The starting design is an antibody Fv modelled against a carrier domain-containing protein from Actinomycetes. It sits across a helix and the acidic loop that follows it, using all three VH CDRs and CDR-L3. Every structure and outcome here comes from a model's prediction, and none was measured in an experiment.

Target: MPDTEFTIKTVLATVLGSGITPEQIRSDADLVEEYGLDSLQTISFLLGIEDAFDLELDYETLELDHLRSVNQFTAYITSINAYAAG

Starting design: VH: EVQLVESGGGLVKPGGSLRLSCAASGFTFSNYIMHWVRQTPEKRLEWVATIGWRGGNPYFPDSVKGRFTISRDNAKNSLYLQMNSLRAEDTAVYYCARRASKDTEYIGLAFDVWGQGTTVTVSS VL: DIVMTQTPLSLSVTPGQPASISCKSSQRLVNALGINKLNWYLQKPGQSPQLLIYYASTRASGVPDRFSGSGSGTDFTLKISRVEAEDVGVYYCMQAIRRPRTFGGGTKVEIK

Numbering runs sequentially along each chain rather than by an antibody scheme. Much of the interface is charge pairing: VH Arg54 and Lys102 meet target Asp51, VH Arg99 meets target Glu50 and Glu56, and VL Arg98 and Arg101 meet target Glu60 and Glu56, respectively. On the hydrophobic side, VH Tyr106 rests on target Ile43 and Leu47, and VH Leu109 on target Tyr59.

Step 1 combines VH R54G and N57R in CDR-H2. Arg54 forms a salt bridge with target Asp51, while Asn57 hydrogen-bonds to the backbone of target Phe53 and Asp54. The variant is expected to be a weaker binder. It has no reliably predicted placement, and the loss can't be assigned to either mutation.

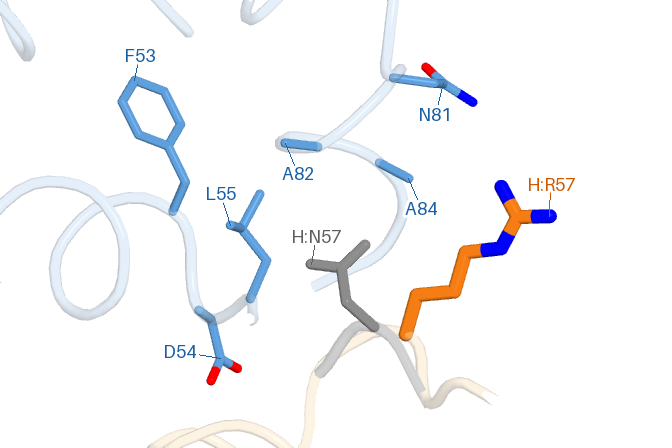
VH N57R, overlaid on the earlier pose near target Phe53, Asp54 and Leu55, with the old side chain gray, the new one orange and target residues blue. The close-ups each come from a single predicted structure, whose polar contacts are dashed; a bond that most other predictions lack is treated as absent in the text.

Step 2 is VH K102I, at the CDR-H3 lysine that pairs with target Asp51. Predicted binding weakens, and no dependable pose emerges. A purely hydrophobic side chain is probably a poor neighbour for that carboxylate.

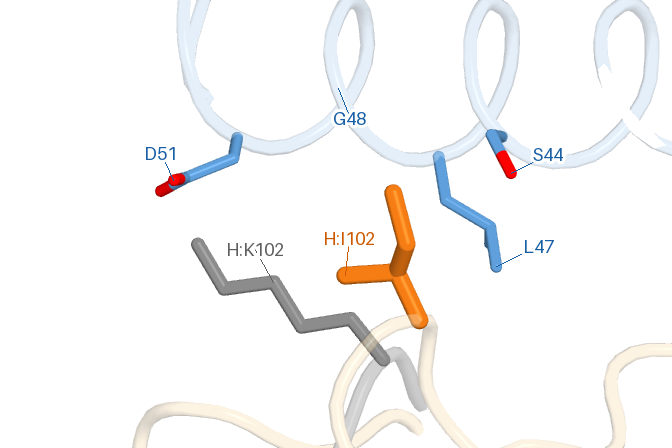
VH K102I beside target Ser44, Leu47 and Asp51.

Step 3 makes VH T50H and G56R. Thr50 lies against target Glu56, and the Gly56 backbone hydrogen-bonds to target Asp54. This too is expected to bind more weakly than the start. Its placement is uncertain, so crowding by the larger side chains is only a guess.

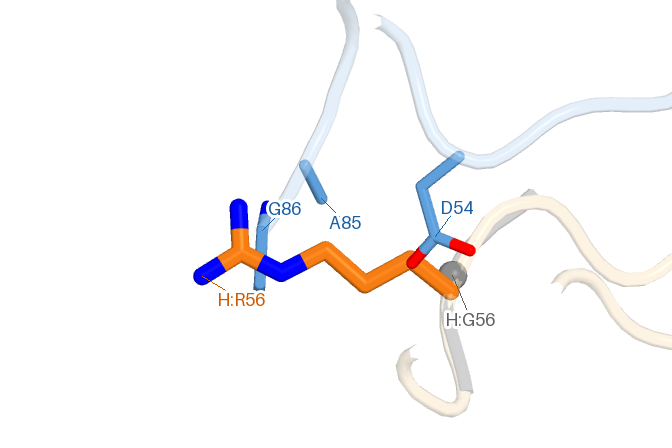
VH G56R, superimposed on the earlier pose, with target Asp54, Ala85 and Gly86.

Step 4 pairs VH W53P with VH L109W. Trp53 touches target Asp51 and bonds through its backbone to target Asp54, while Leu109 contacts only target Tyr59. The result is expected to be a far stronger binder and becomes the current lead.

Pro53 rests on target Asp54, and Trp109 spans target Ile43, Leu47 and Tyr59 while hydrogen-bonding to target Glu50. VL Leu33 and Ile35 also reach the helix, though VL Ile97 loses a backbone bond to target Glu60. The indole plausibly fills space that leucine leaves open, but this step alone can't divide the credit.

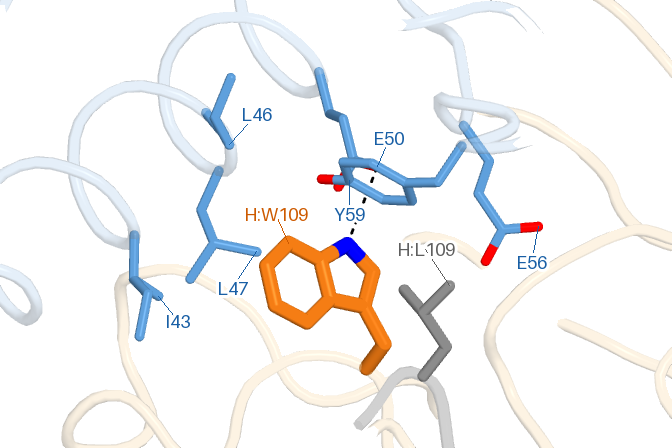
VH L109W among target Ile43, Leu47, Glu50 and Tyr59.

Step 5 is VL I97L in CDR-L3, where the lead's isoleucine leans on target Tyr59. Expected binding is about the same, so the lead stays. Leu97 makes a backbone hydrogen bond to that tyrosine, while VL Arg99 loses a salt bridge to target Asp58, possibly an even trade.

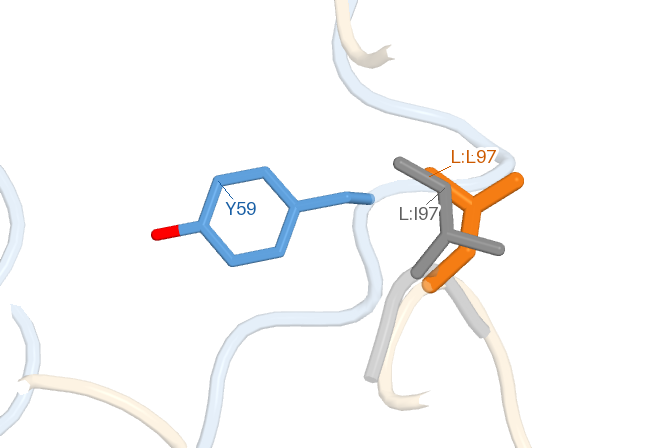
VL I97L next to target Tyr59.

Step 6 changes the same isoleucine, against target Tyr59, with VL I97H. Again the prediction hardly moves. His97 touches target Glu60 and bonds to it backbone to backbone, and the VL Arg99 bridge to target Asp58 is lost. Main-chain bonds need no particular side chain, which may explain the tolerance here.

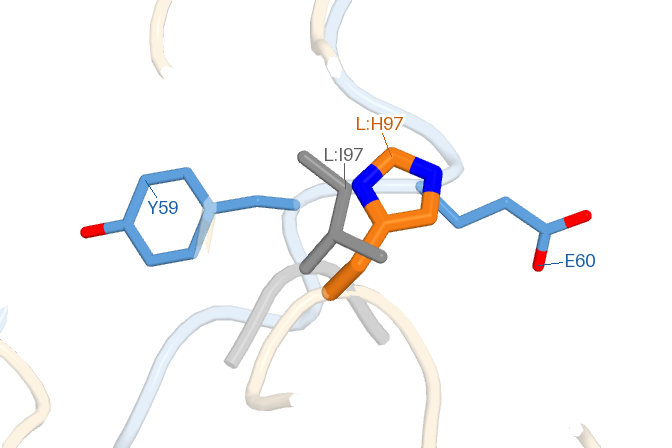
VL I97H with target Tyr59 and Glu60.

Step 7, VH Y59R, replaces a CDR-H2 tyrosine that hydrogen-bonds to the backbone of target Glu56. The variant is expected to bind about as well as the current lead and isn't kept. Arg59 only grazes target Ile80, and VL Ile97 regains its backbone bond to target Glu60. The tyrosine's bond seems dispensable.

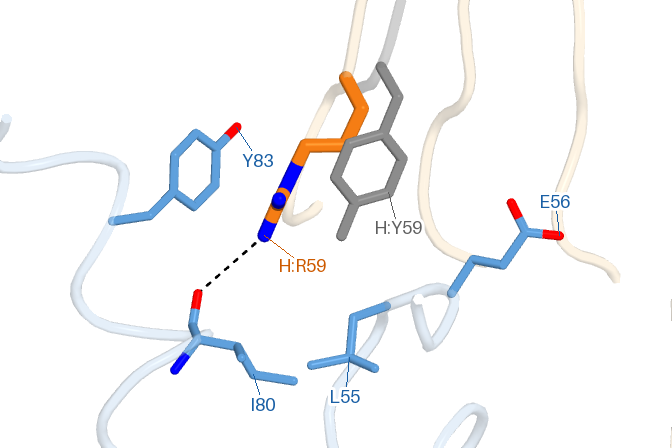
VH Y59R near target Leu55, Glu56 and Ile80.

Step 8 makes VL I97L and R98K, at residues lying against target Tyr59 and Glu60, respectively. A stronger binder is expected, and both mutations carry forward. Leu97 now contacts both target residues and hydrogen-bonds to their backbones, Lys98 forms a salt bridge with target Glu60, and VL Ala32 reaches target Glu63. VL Arg99 gives up its bridge to target Glu56. Since I97L alone is neutral, the gain likely comes from the lysine or from the combination.

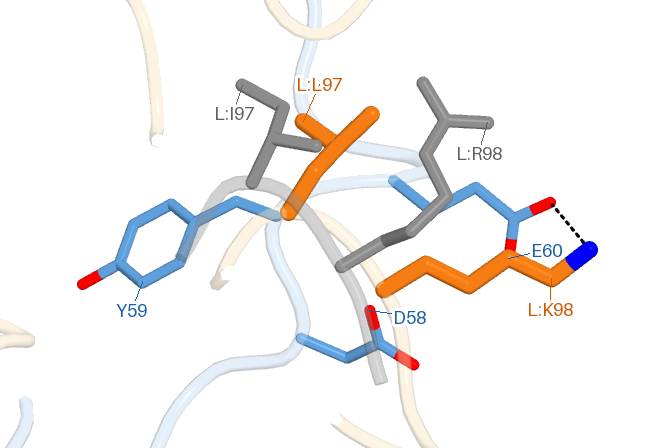
VL I97L and R98K alongside target Asp58, Tyr59 and Glu60.

Step 9 is the reversion VH W109L. In the current lead, the tryptophan contacts target Ile43 and Tyr59 and hydrogen-bonds to the latter. The revertant is expected to be a weaker binder. Leucine keeps only the packing against target Tyr59. This isolates position 109 and suggests that the indole's reach, perhaps with its NH, matters.

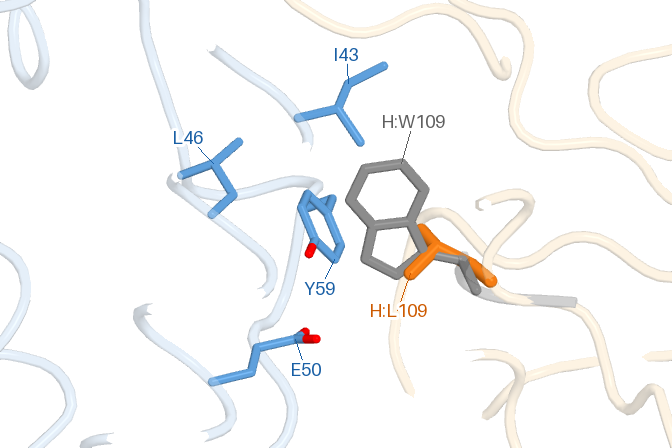
VH W109L among target Ile43, Leu46, Glu50 and Tyr59.

Step 10 introduces VH R54E. The arginine engages both the carboxylate and the backbone of target Asp51, and its own backbone bonds to target Asp54. Binding is predicted to be far weaker, with no trustworthy pose. The likely cause is repulsion, since a negative charge now faces these aspartates.

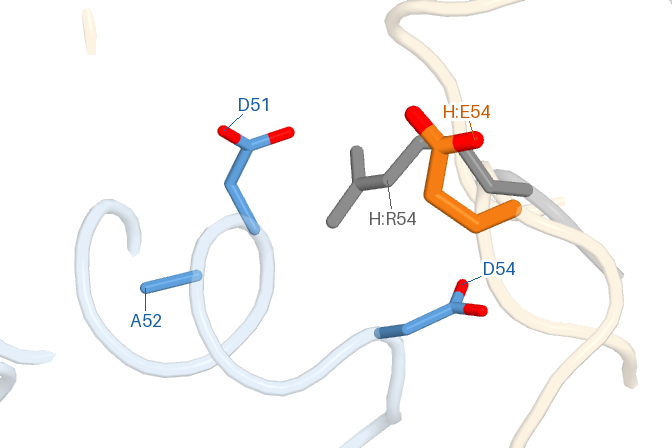
VH R54E, overlaid on the earlier pose, with target Asp51, Ala52 and Asp54.

Step 11 combines VH K102N and VL L33I. Lys102 pairs with target Asp51, and Leu33 sits on target Thr42. No real change in binding is expected, and the lead stands. Asn102 hydrogen-bonds to the backbone of target Ser44 and touches target Leu47, while Ile33 keeps the threonine contact. VH Tyr59 and VL Arg99 gain interactions with target Glu56. These new contacts may offset the lost salt bridge.

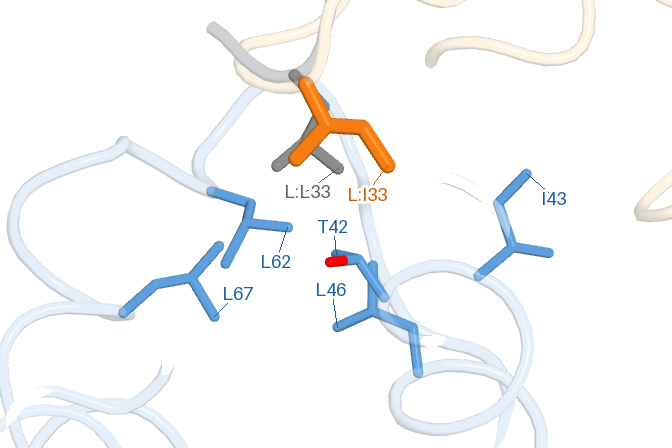
VL L33I near target Thr42, Ile43 and Leu46.

Step 12 is VL K37M, at a CDR-L1 lysine lying against target Tyr59. This variant is expected to be a stronger binder and takes over as the current lead. Met37 touches the same tyrosine, so the contacts don't explain the gain. One possibility is that methionine offers similar reach without the cost of partly burying a charge.

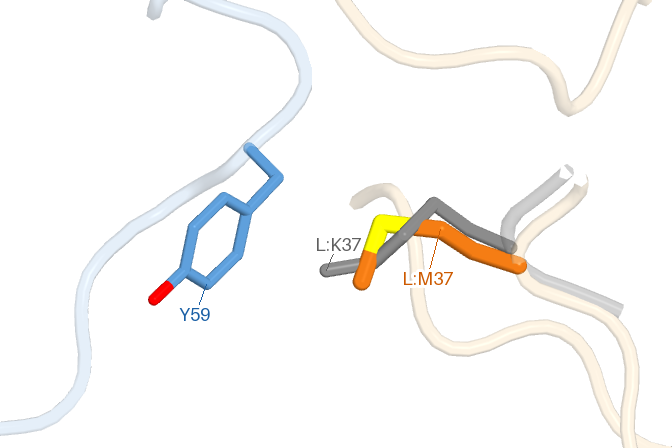
VL K37M beside target Tyr59.

Step 13 makes VH R54G and VL A32V. Arg54 holds target Asp51, and Ala32 touches target Glu63 and Leu64. Expected binding falls below the lead's. Val32 adds target Leu62, and VH Gly54 and Gly55 make backbone bonds to target Asp54, but position 54 no longer engages target Asp51. That loss probably outweighs any extra packing.

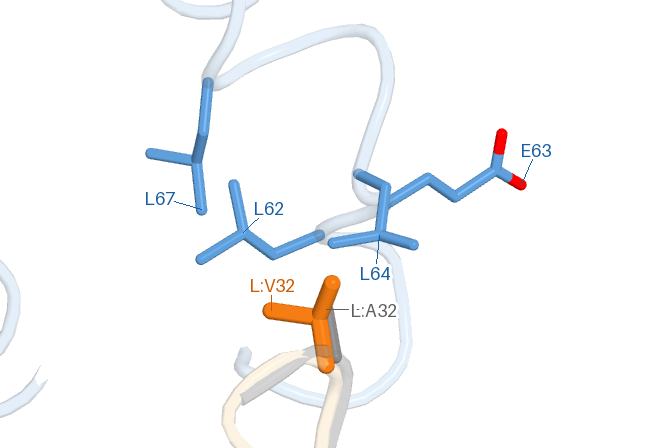
VL A32V with target Leu62, Glu63 and Leu64.

Step 14 pairs VL Y55H with VL K98V. Tyr55 only brushes target Ile43, whereas Lys98 forms a salt bridge with target Glu60. The pair is predicted to bind much like the lead and isn't carried forward. His55 has no consistent contact, Val98 lies against target Asp58 and Glu60, and VH Ile107 picks up target Ile43. A charge at VL 98 therefore looks optional.

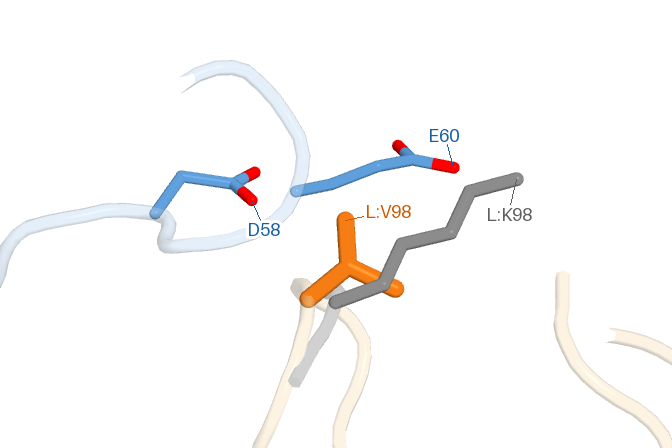
VL K98V next to target Asp58 and Glu60.

Step 15 brings VH K102V and W109K. Lys102 contacts target Leu47 and Asp51, and Trp109 covers target Ile43, Leu47 and Tyr59. A weaker binder is expected. Val102 keeps only the leucine contact. Lys109 reaches target Glu56, Tyr59 and the Leu57 backbone but leaves the helix, and VL Ala32 loses target Leu64. Reduced hydrophobic cover and the missing salt bridge could both contribute.

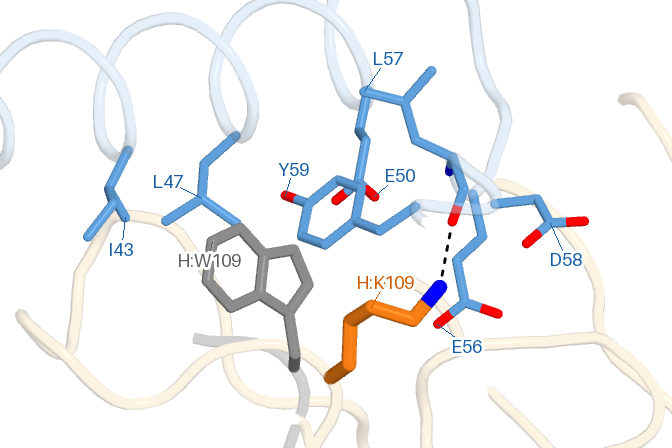
VH W109K among target Ile43, Leu47, Glu56, Leu57 and Tyr59.

Step 16 combines VH R54A and W109L, changing the arginine on target Asp51 and the tryptophan across target Ile43, Leu47 and Tyr59. This is expected to be a far weaker binder. Ala54 contacts only target Asp54, Leu109 contacts only target Tyr59, and VL Leu97 loses its backbone bond to that tyrosine. The costs at these separate sites appear to accumulate.

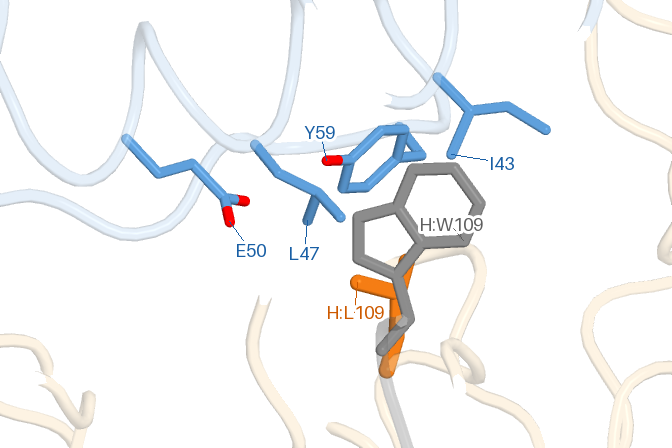
VH W109L with target Ile43, Leu47, Glu50 and Tyr59.

Step 17 makes VH R54G and K102Y. Both original residues form salt bridges with target Asp51, and the lysine also touches target Leu47. The prediction is for weaker binding than the current lead. Gly54 retains the backbone bond to target Asp54 and Tyr102 rests on target Leu47, but neither engages target Asp51, which plausibly accounts for the drop.

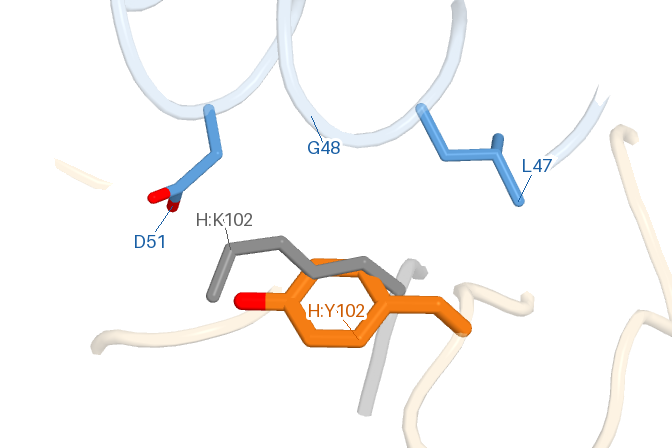
VH K102Y beside target Leu47, Gly48 and Asp51.

The best design overall is the lead from step 12, carrying VH W53P and L109W with VL K37M, I97L and R98K. It is expected to be a far stronger binder than the start, and its interface is predicted with confidence.

Final design: VH: EVQLVESGGGLVKPGGSLRLSCAASGFTFSNYIMHWVRQTPEKRLEWVATIGPRGGNPYFPDSVKGRFTISRDNAKNSLYLQMNSLRAEDTAVYYCARRASKDTEYIGWAFDVWGQGTTVTVSS VL: DIVMTQTPLSLSVTPGQPASISCKSSQRLVNALGINMLNWYLQKPGQSPQLLIYYASTRASGVPDRFSGSGSGTDFTLKISRVEAEDVGVYYCMQALKRPRTFGGGTKVEIK

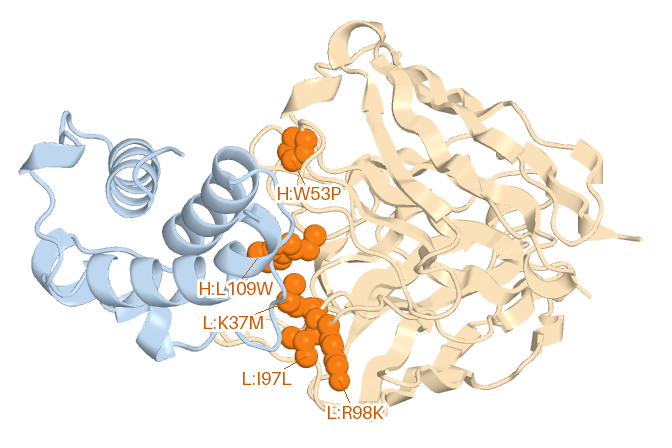
The final complex, with the target pale blue, the binder pale orange and side chains that differ from the start as orange spheres.

For this target, the predictions favor a large aromatic side chain on the hydrophobic patch, with positive charges meeting the nearby acids. The clearest preferences are tryptophan at VH 109, covering target Ile43, Leu47 and Tyr59, and arginine at VH 54, holding target Asp51. VH 102 seems to want a polar residue: lysine is retained, and asparagine is tolerated alongside VL L33I. VH Arg99 pairs with target Glu50 and Glu56, and VL Arg99 and Arg101 with target Glu56, though no mutation tests them.

Around target Tyr59 and Glu60, the predictions prefer methionine to lysine at VL 37 and favor VL Leu97 together with Lys98, although these CDR-L3 positions tolerate some variety. VH Pro53 belongs to the best design, but its own contribution is never isolated. The changes to avoid are removing or reversing the charge at VH 54, putting a hydrophobic residue at VH 102, and trading the VH 109 tryptophan for leucine or lysine. Larger residues at VH 50, 56 and 57 also look unfavorable, though that evidence comes only from paired mutations.